# Editing a minibinder against a rubrerythrin domain protein

The target is a rubrerythrin diiron-binding domain-containing protein from unclassified Anaerolineae.

Target sequence: MAFLEAADIVDLAMQLEKNGEAFYRAAAKKAASSEIQSLFEDLADQEVKHYAVFSKLREDTRHRVLMSNEEWDWYVGYLNATVDSALFKGPDKALAAAEQVADEKEAVRMAIGFEKETLLFFYDMRDMVPAPDRSFVDKVVAEEKSHIRRLAGFL

Starting binder: DDEELEELRRAVRRTLREMTRVRREAERRGVDPSAVLRAGFSTLLDLLARLFREVYRMILRAVFGAR

Predicted complex (target, then binder):
């Protein structure tokens, strides 16, 4: 059986929140409209709040995630598919499309796409976390859904 | 930067293959692989965080340019 500690999942979530903050802050600096700039700055602020929540919860995580060999094989398949997705294959296809439509609404669409991939990742991670710790992941899933809703409002 | 993303993708796959090998070997021997797999999980999660970061950087470049 593979062993994955809840602390490792929380550490990954914390790093993803930092990555998200950095992304939205940089996008806000490049945004031409004040409306989109304000949206990105608010999303960055929310990522900082998520980081703080996970940092506090990090101290309480003591549970191990136990996987059967079948569960491990499914997880490996999922990660390989995620790594092979259009967003993770690099910019060759995304750049070709973006060069034809290079505006702020396309940036919002790409952000929605990445939020969807992140949501799916956290949702699957929820299944790997012991029941006492699932509320941590449920909070992140709810916030990622809210981000998609807010981003979609600008399209 | 395409090269860095590709290196991270390959590193994730290599790490997954090695962890799968270690799990299967431990099962055959009836031993607990926890310490070795814990190091592998730590590596895997670091690589995933870096992969997500590189995707964010490439989205910014693709849409907004490097500056």

All structures and binding effects here are computed, not measured.

## Candidate 1: R9S, L37I, L48H, I59A

Together, R9S, L37I, L48H and I59A are predicted to be deleterious. The model cannot place this candidate reliably, so any explanation rests on the old contacts. Serine would lose binder Arg9's salt bridge to target Asp84, while the edits at 48 and 59 would thin the hydrophobic packing against target Leu12, Phe23 and Phe114.

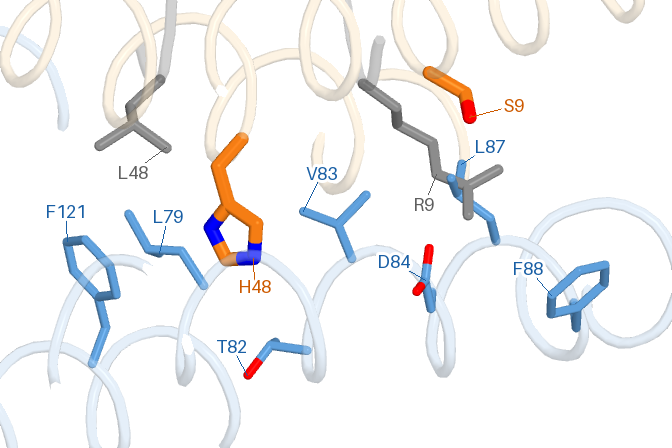
R9S and L48H near target Asp84, Phe88 and Phe121, with old side chains gray, new ones orange and target residues blue. Each close-up shows one of several predicted models, with close polar atoms joined by dashes; the description keeps to bonds found in a majority of the models.

## Candidate 2: S42R, F52Q, R53E, V55A

With S42R, F52Q, R53E and V55A, the design is more likely to bind, by the model. On the binder's second helix, Arg42 forms salt bridges to target Asp8 and Asp11, where serine had no lasting contact. Binder Gln52 trades aromatic packing for a hydrogen bond to target Asn19, while Glu53 and Ala55 stay against target Asn19 and Phe114, respectively. The new polar pairings may explain the gain, and all four edits enter the parent sequence.

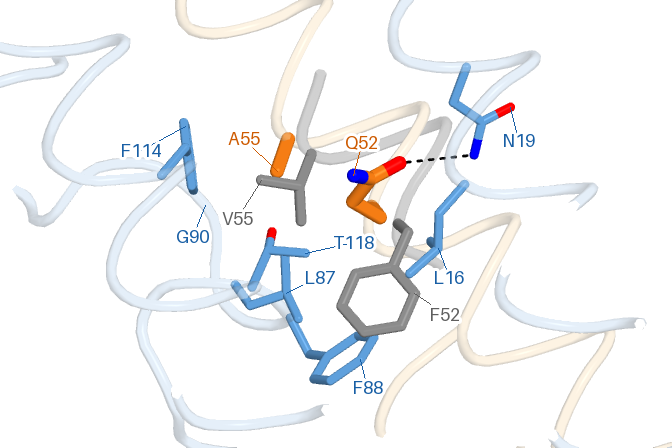
F52Q and V55A near target Leu16, Asn19 and Phe114.

## Candidate 3: R9E, Q52L

The pair R9E and Q52L is predicted to be strongly deleterious, and no trustworthy complex emerges. Binder Glu9 would probably repel target Asp84, and leucine at 52 cannot keep the side-chain hydrogen bond to target Asn19.

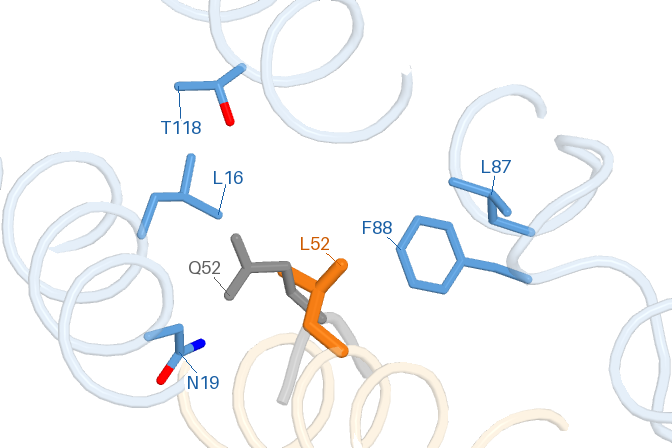
Q52L near target Leu16, Asn19 and Leu87.

## Candidate 4: L45I, F64L

By the model, L45I and F64L leave the design less likely to bind. Its placement is uncertain. Isoleucine branches close to the backbone and may fit poorly against target Leu12, while leucine may not cover target Ala27, Lys30 and Ala107 as the ring does.

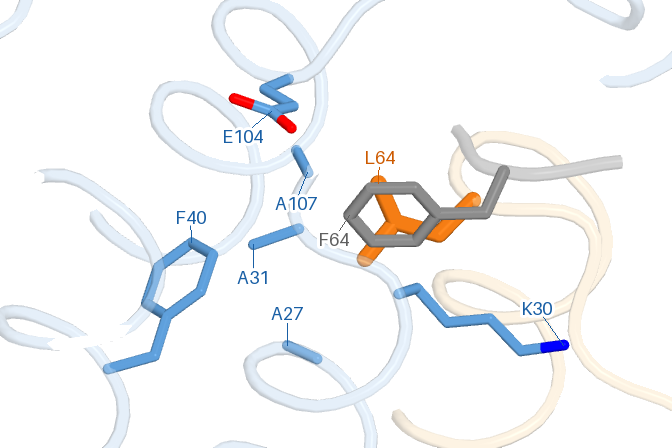
F64L near target Ala27, Lys30 and Ala107.

## Candidate 5: Q52F, A55V

The reversions Q52F and A55V are predicted to be deleterious. There is no dependable structure to inspect, but binder Arg42 and Glu53 are still present, so Gln52, Ala55 or both appear to contribute in their own right.

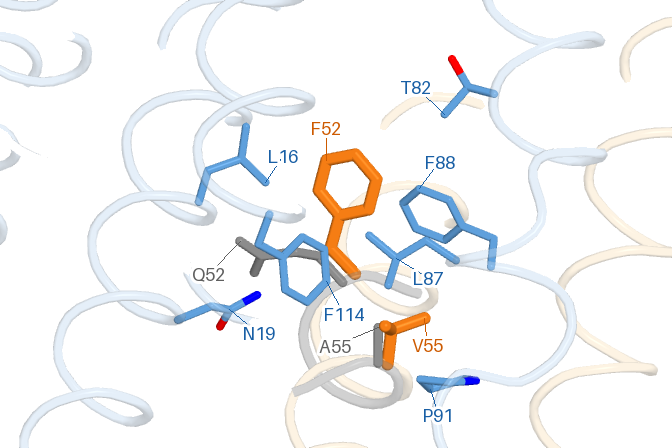
Q52F and A55V near target Asn19, Phe88 and Phe114.

## Candidate 6: V63R, F64N

A design carrying V63R and F64N is far less likely to bind, by the model, which finds no convincing arrangement. Both edits put polar groups where the parent sequence has hydrophobic contact with target Ala107 and its neighbors, plausibly loosening the end of the binder's second helix.

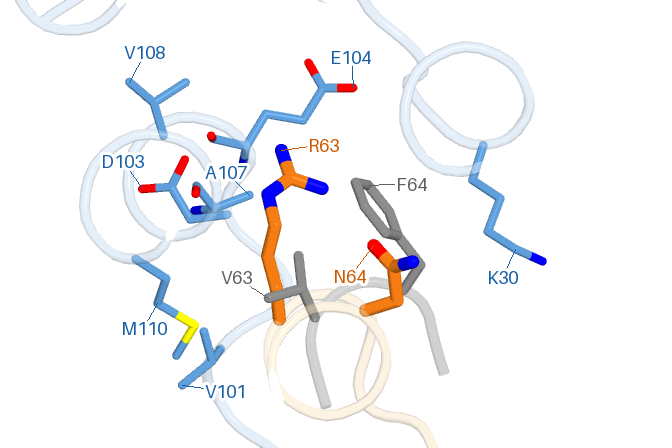
V63R and F64N laid onto the parent's pose, near target Lys30, Ala107 and Met110.

## Candidate 7: R23F, R42S, Q52F, A62R

Combining R23F, R42S, Q52F and A62R is predicted to be deleterious. The new contacts are unresolved, but the first three edits remove polar partners of target Asn69, Asp73, Asp8, Asp11 and Asn19. Binder Ala62 only grazes the target, and the effect of replacing it cannot be separated out.

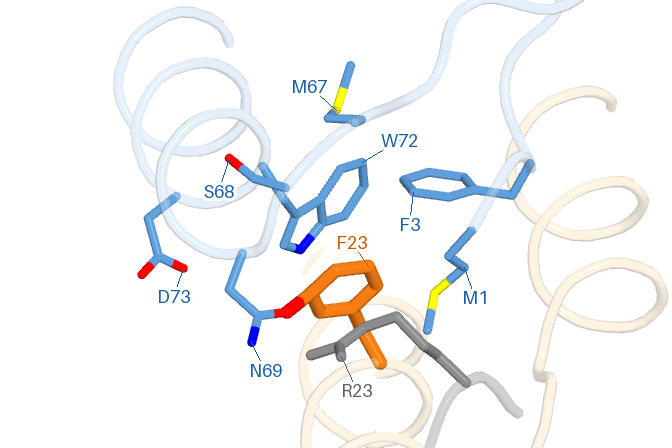
R23F near target Asn69, Trp72 and Asp73.

## Candidate 8: P33E, R38Y, R42P, F64Y

P33E, R38Y, R42P and F64Y make binding less likely in the model, with no clear docking. Losing both arginines would remove salt bridges to target Glu5, Asp8 and Asp11, and proline may distort the binder's second helix. Either could mask the other edits' effects.

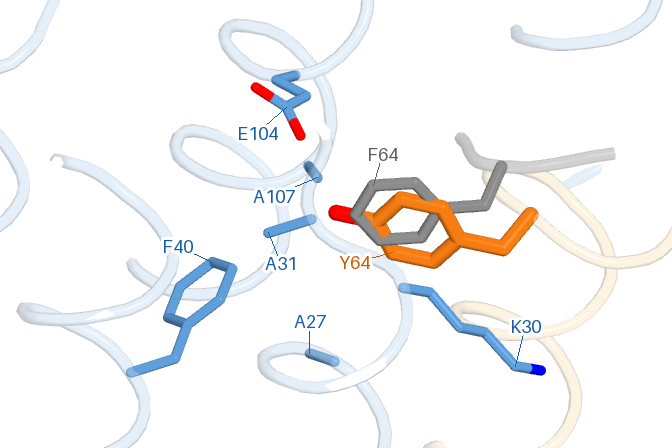
F64Y near target Ala27, Lys30 and Glu104.

## Candidate 9: R23K

On its own, R23K is predicted to be neutral. Lysine, on the binder's first helix, keeps the hydrogen bond to target Asn69 and the contact with target Trp72. The salt bridge to target Asp73 disappears, suggesting it adds little. The parent sequence keeps arginine.

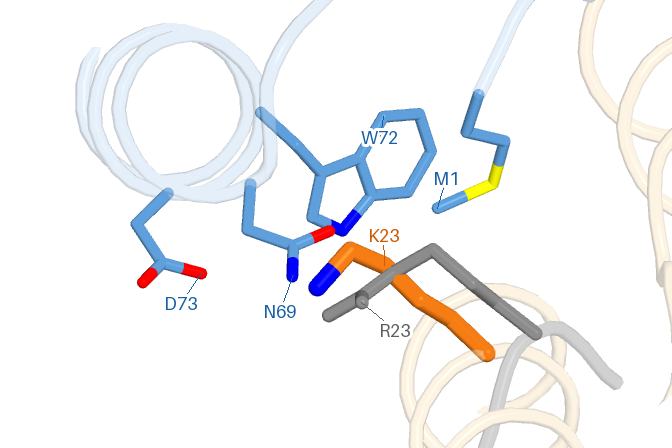
R23K near target Asn69, Trp72 and Asp73.

## Candidate 10: R13Q

R13Q leaves the design about as likely to bind, by the model, and is not kept. A hydrogen bond to target Asp84 replaces arginine's salt bridge there and its hydrogen bond to target Asn80. An uncharged polar group seems sufficient.

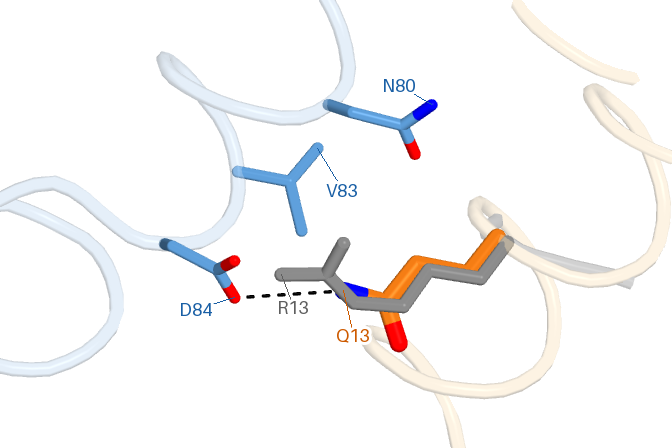
R13Q near target Asn80 and Asp84.

## Candidate 11: F64Y, A66I

The pair F64Y and A66I is predicted to be beneficial. Binder Tyr64 still lies against target Ala27 and Lys30, and adds a hydrogen bond to target Glu104 that phenylalanine's ring cannot make. In the binder's tail, Ile66 rests on target Ala26 and Lys30, where alanine hardly reached. Either could drive the gain, and both join the parent sequence.

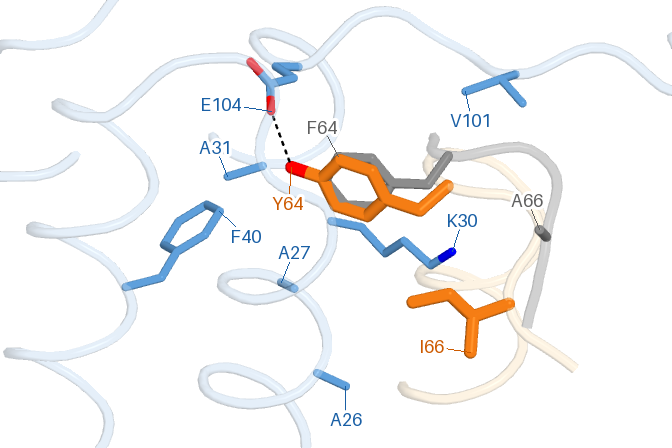
F64Y and A66I near target Ala26, Lys30 and Glu104.

## Candidate 12: D2E, R23I, A55D, L60H

Together, D2E, R23I, A55D and L60H are predicted to be strongly deleterious, and the binder's position is unsettled. Binder Asp55 would press a charge against target Phe114, and His60 would bring polarity beside target Phe23. Isoleucine at 23 would forfeit arginine's hydrogen bonds. Binder Asp2 has no steady contact to lose.

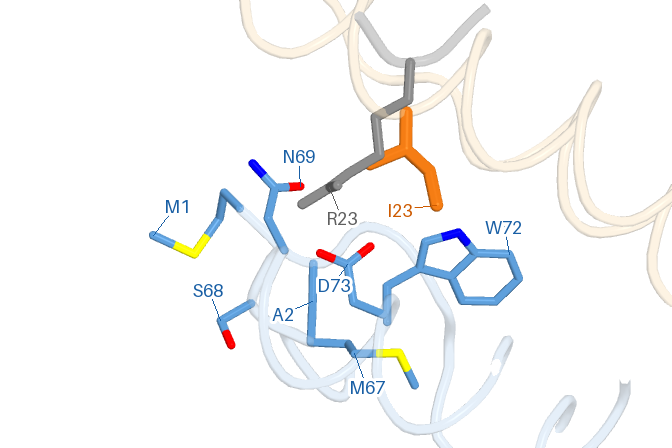
R23I near target Met67, Asn69 and Trp72.

## Candidate 13: R9D, E53L, L60F, V63N

With R9D, E53L, L60F and V63N, binding is far less likely, by the model. No reliable geometry identifies the cause. Repulsion between binder Asp9 and target Asp84 is plausible, as are crowding at position 60 and a polar group facing target Ala107.

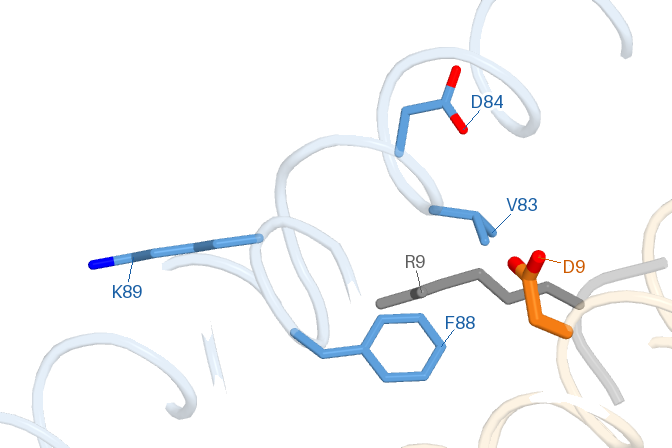
R9D near target Val83, Asp84 and Lys89.

## Candidate 14: I59L

The edit I59L is predicted to be neutral. Leucine meets target Phe23, Met110 and Phe114 just as isoleucine does, so this hydrophobic patch seems to accept either shape. The parent sequence retains Ile59.

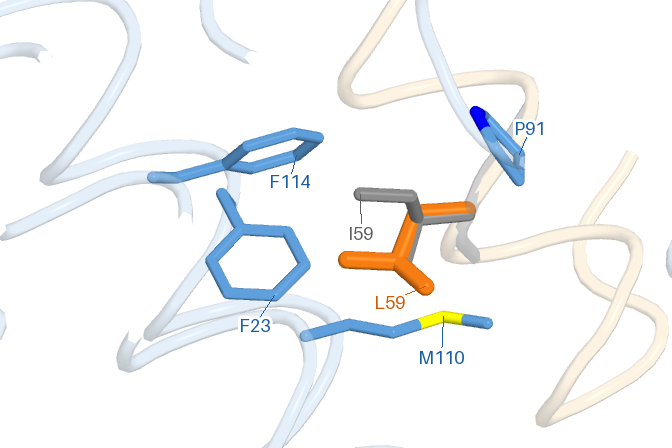
I59L near target Phe23, Met110 and Phe114.

## Candidate 15: L45F

On its own, L45F is predicted to be strongly beneficial. Binder Leu45 touches only target Leu12, whereas phenylalanine also reaches target Leu4, Asp8 and Ile9. The broad ring probably fills a largely hydrophobic space that leucine leaves partly empty. Phe45 enters the parent sequence.

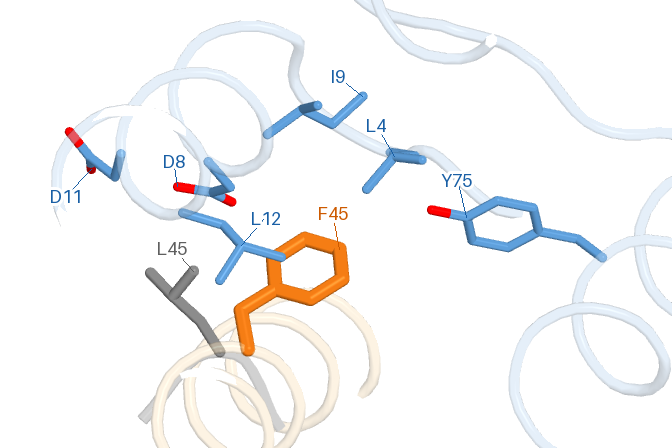
L45F near target Leu4, Asp8, Ile9 and Leu12.

## Candidate 16: L16Q, F45L, Q52H, A62R

By the model, L16Q, F45L, Q52H and A62R make the design less likely to bind. Leucine at 45 gives up target Leu4 and Ile9, a probable cost given the previous candidate. Binder Gln16 hydrogen-bonds to target Asn80 but loses target Val76 and Leu79. Binder His52 preserves the bond to target Asn19, and Arg62 touches target Glu99.

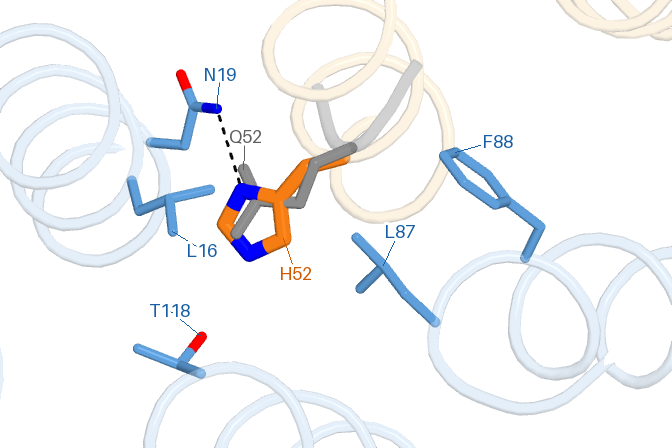
Q52H near target Leu16, Asn19 and Phe88.

## Candidate 17: L60V, Y64V

L60V with Y64V is predicted to be strongly deleterious. Neither valine reaches target Ala27, and position 64 also loses target Ala31 and the hydrogen bond to target Glu104. These side chains appear too short to span the gap.

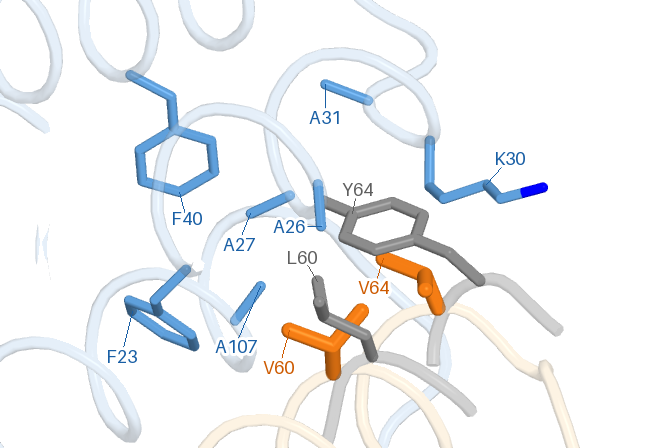
L60V and Y64V near target Phe23, Ala27 and Lys30.

## Candidate 18: M58A, A62R

A design carrying M58A and A62R is more likely to bind, by the model. Binder Ala58 keeps methionine's contact with target Pro91. Where alanine at 62 only brushed the surface, arginine lies against target Pro91 and Ala102 and forms a salt bridge to target Asp92. The smaller neighbor may make room for it, though neither edit is tested alone. Both are carried forward.

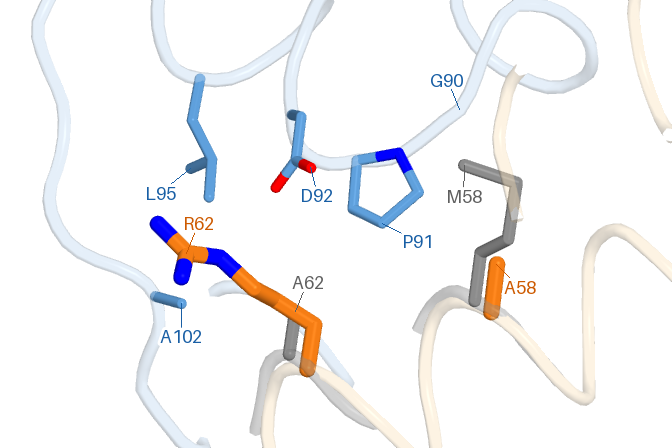
M58A and A62R near target Pro91, Asp92 and Ala102.

## Candidate 19: Y56M

Y56M is predicted to be neutral. Methionine covers target Asn19, Gly20, Phe23 and Phe114 as tyrosine does, suggesting that packing matters more here than the ring or hydroxyl. Tyr56 stays in the parent sequence.

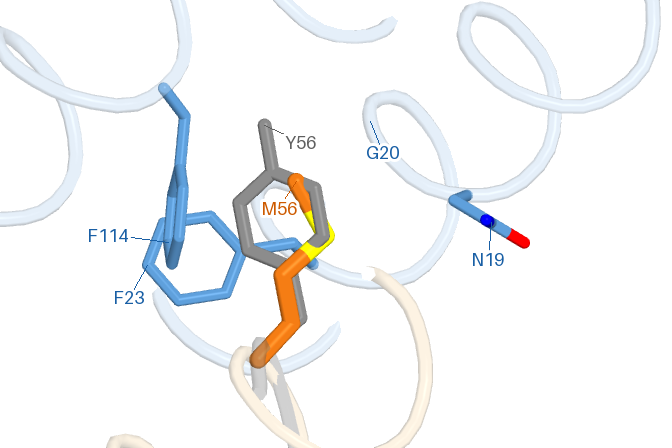
Y56M near target Asn19, Gly20, Phe23 and Phe114.

## The resulting design

Candidate 18 is the best overall and, by the model, far more likely to bind than the start, with a confidently predicted interface. It carries S42R, L45F, F52Q, R53E, V55A, M58A, A62R, F64Y and A66I.

Final sequence: DDEELEELRRAVRRTLREMTRVRREAERRGVDPSAVLRAGFRTLFDLLARLQEEAYRAILRRVYGIR

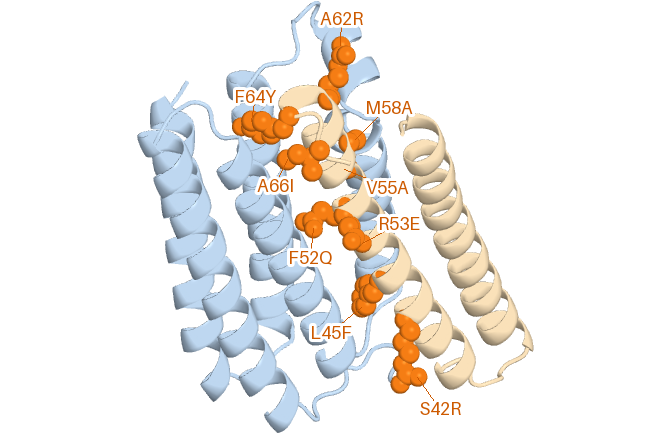
The final complex, with the target pale blue, the binder pale orange and side chains that differ from the start as orange spheres.

## What this target wants

The predictions favor a hydrophobic stripe along the binder's second helix. The clearest single preference is phenylalanine at 45, against target Leu4, Ile9 and Leu12. Binder positions 56, 59 and 60 suit sizable hydrophobic side chains around target Phe23, with methionine tolerated at 56 and leucine at 59. Other favored binder residues are supported as pairs: Gln52 with Ala55, Tyr64 with Ile66, and Ala58 with Arg62.

Around that stripe, the model favors binder arginines facing target acids: 9 at Asp84, 38 and 42 near Glu5 and Asp8, and 62 at Asp92. Hydrogen-bond donors seem enough at binder positions 13 and 23.

Judging from combined edits, the predictions disfavor acids at binder positions 9 and 55, hydrophobic replacements for Gln52, proline at 42, polar residues at 63, and shorter side chains at 60 and 64.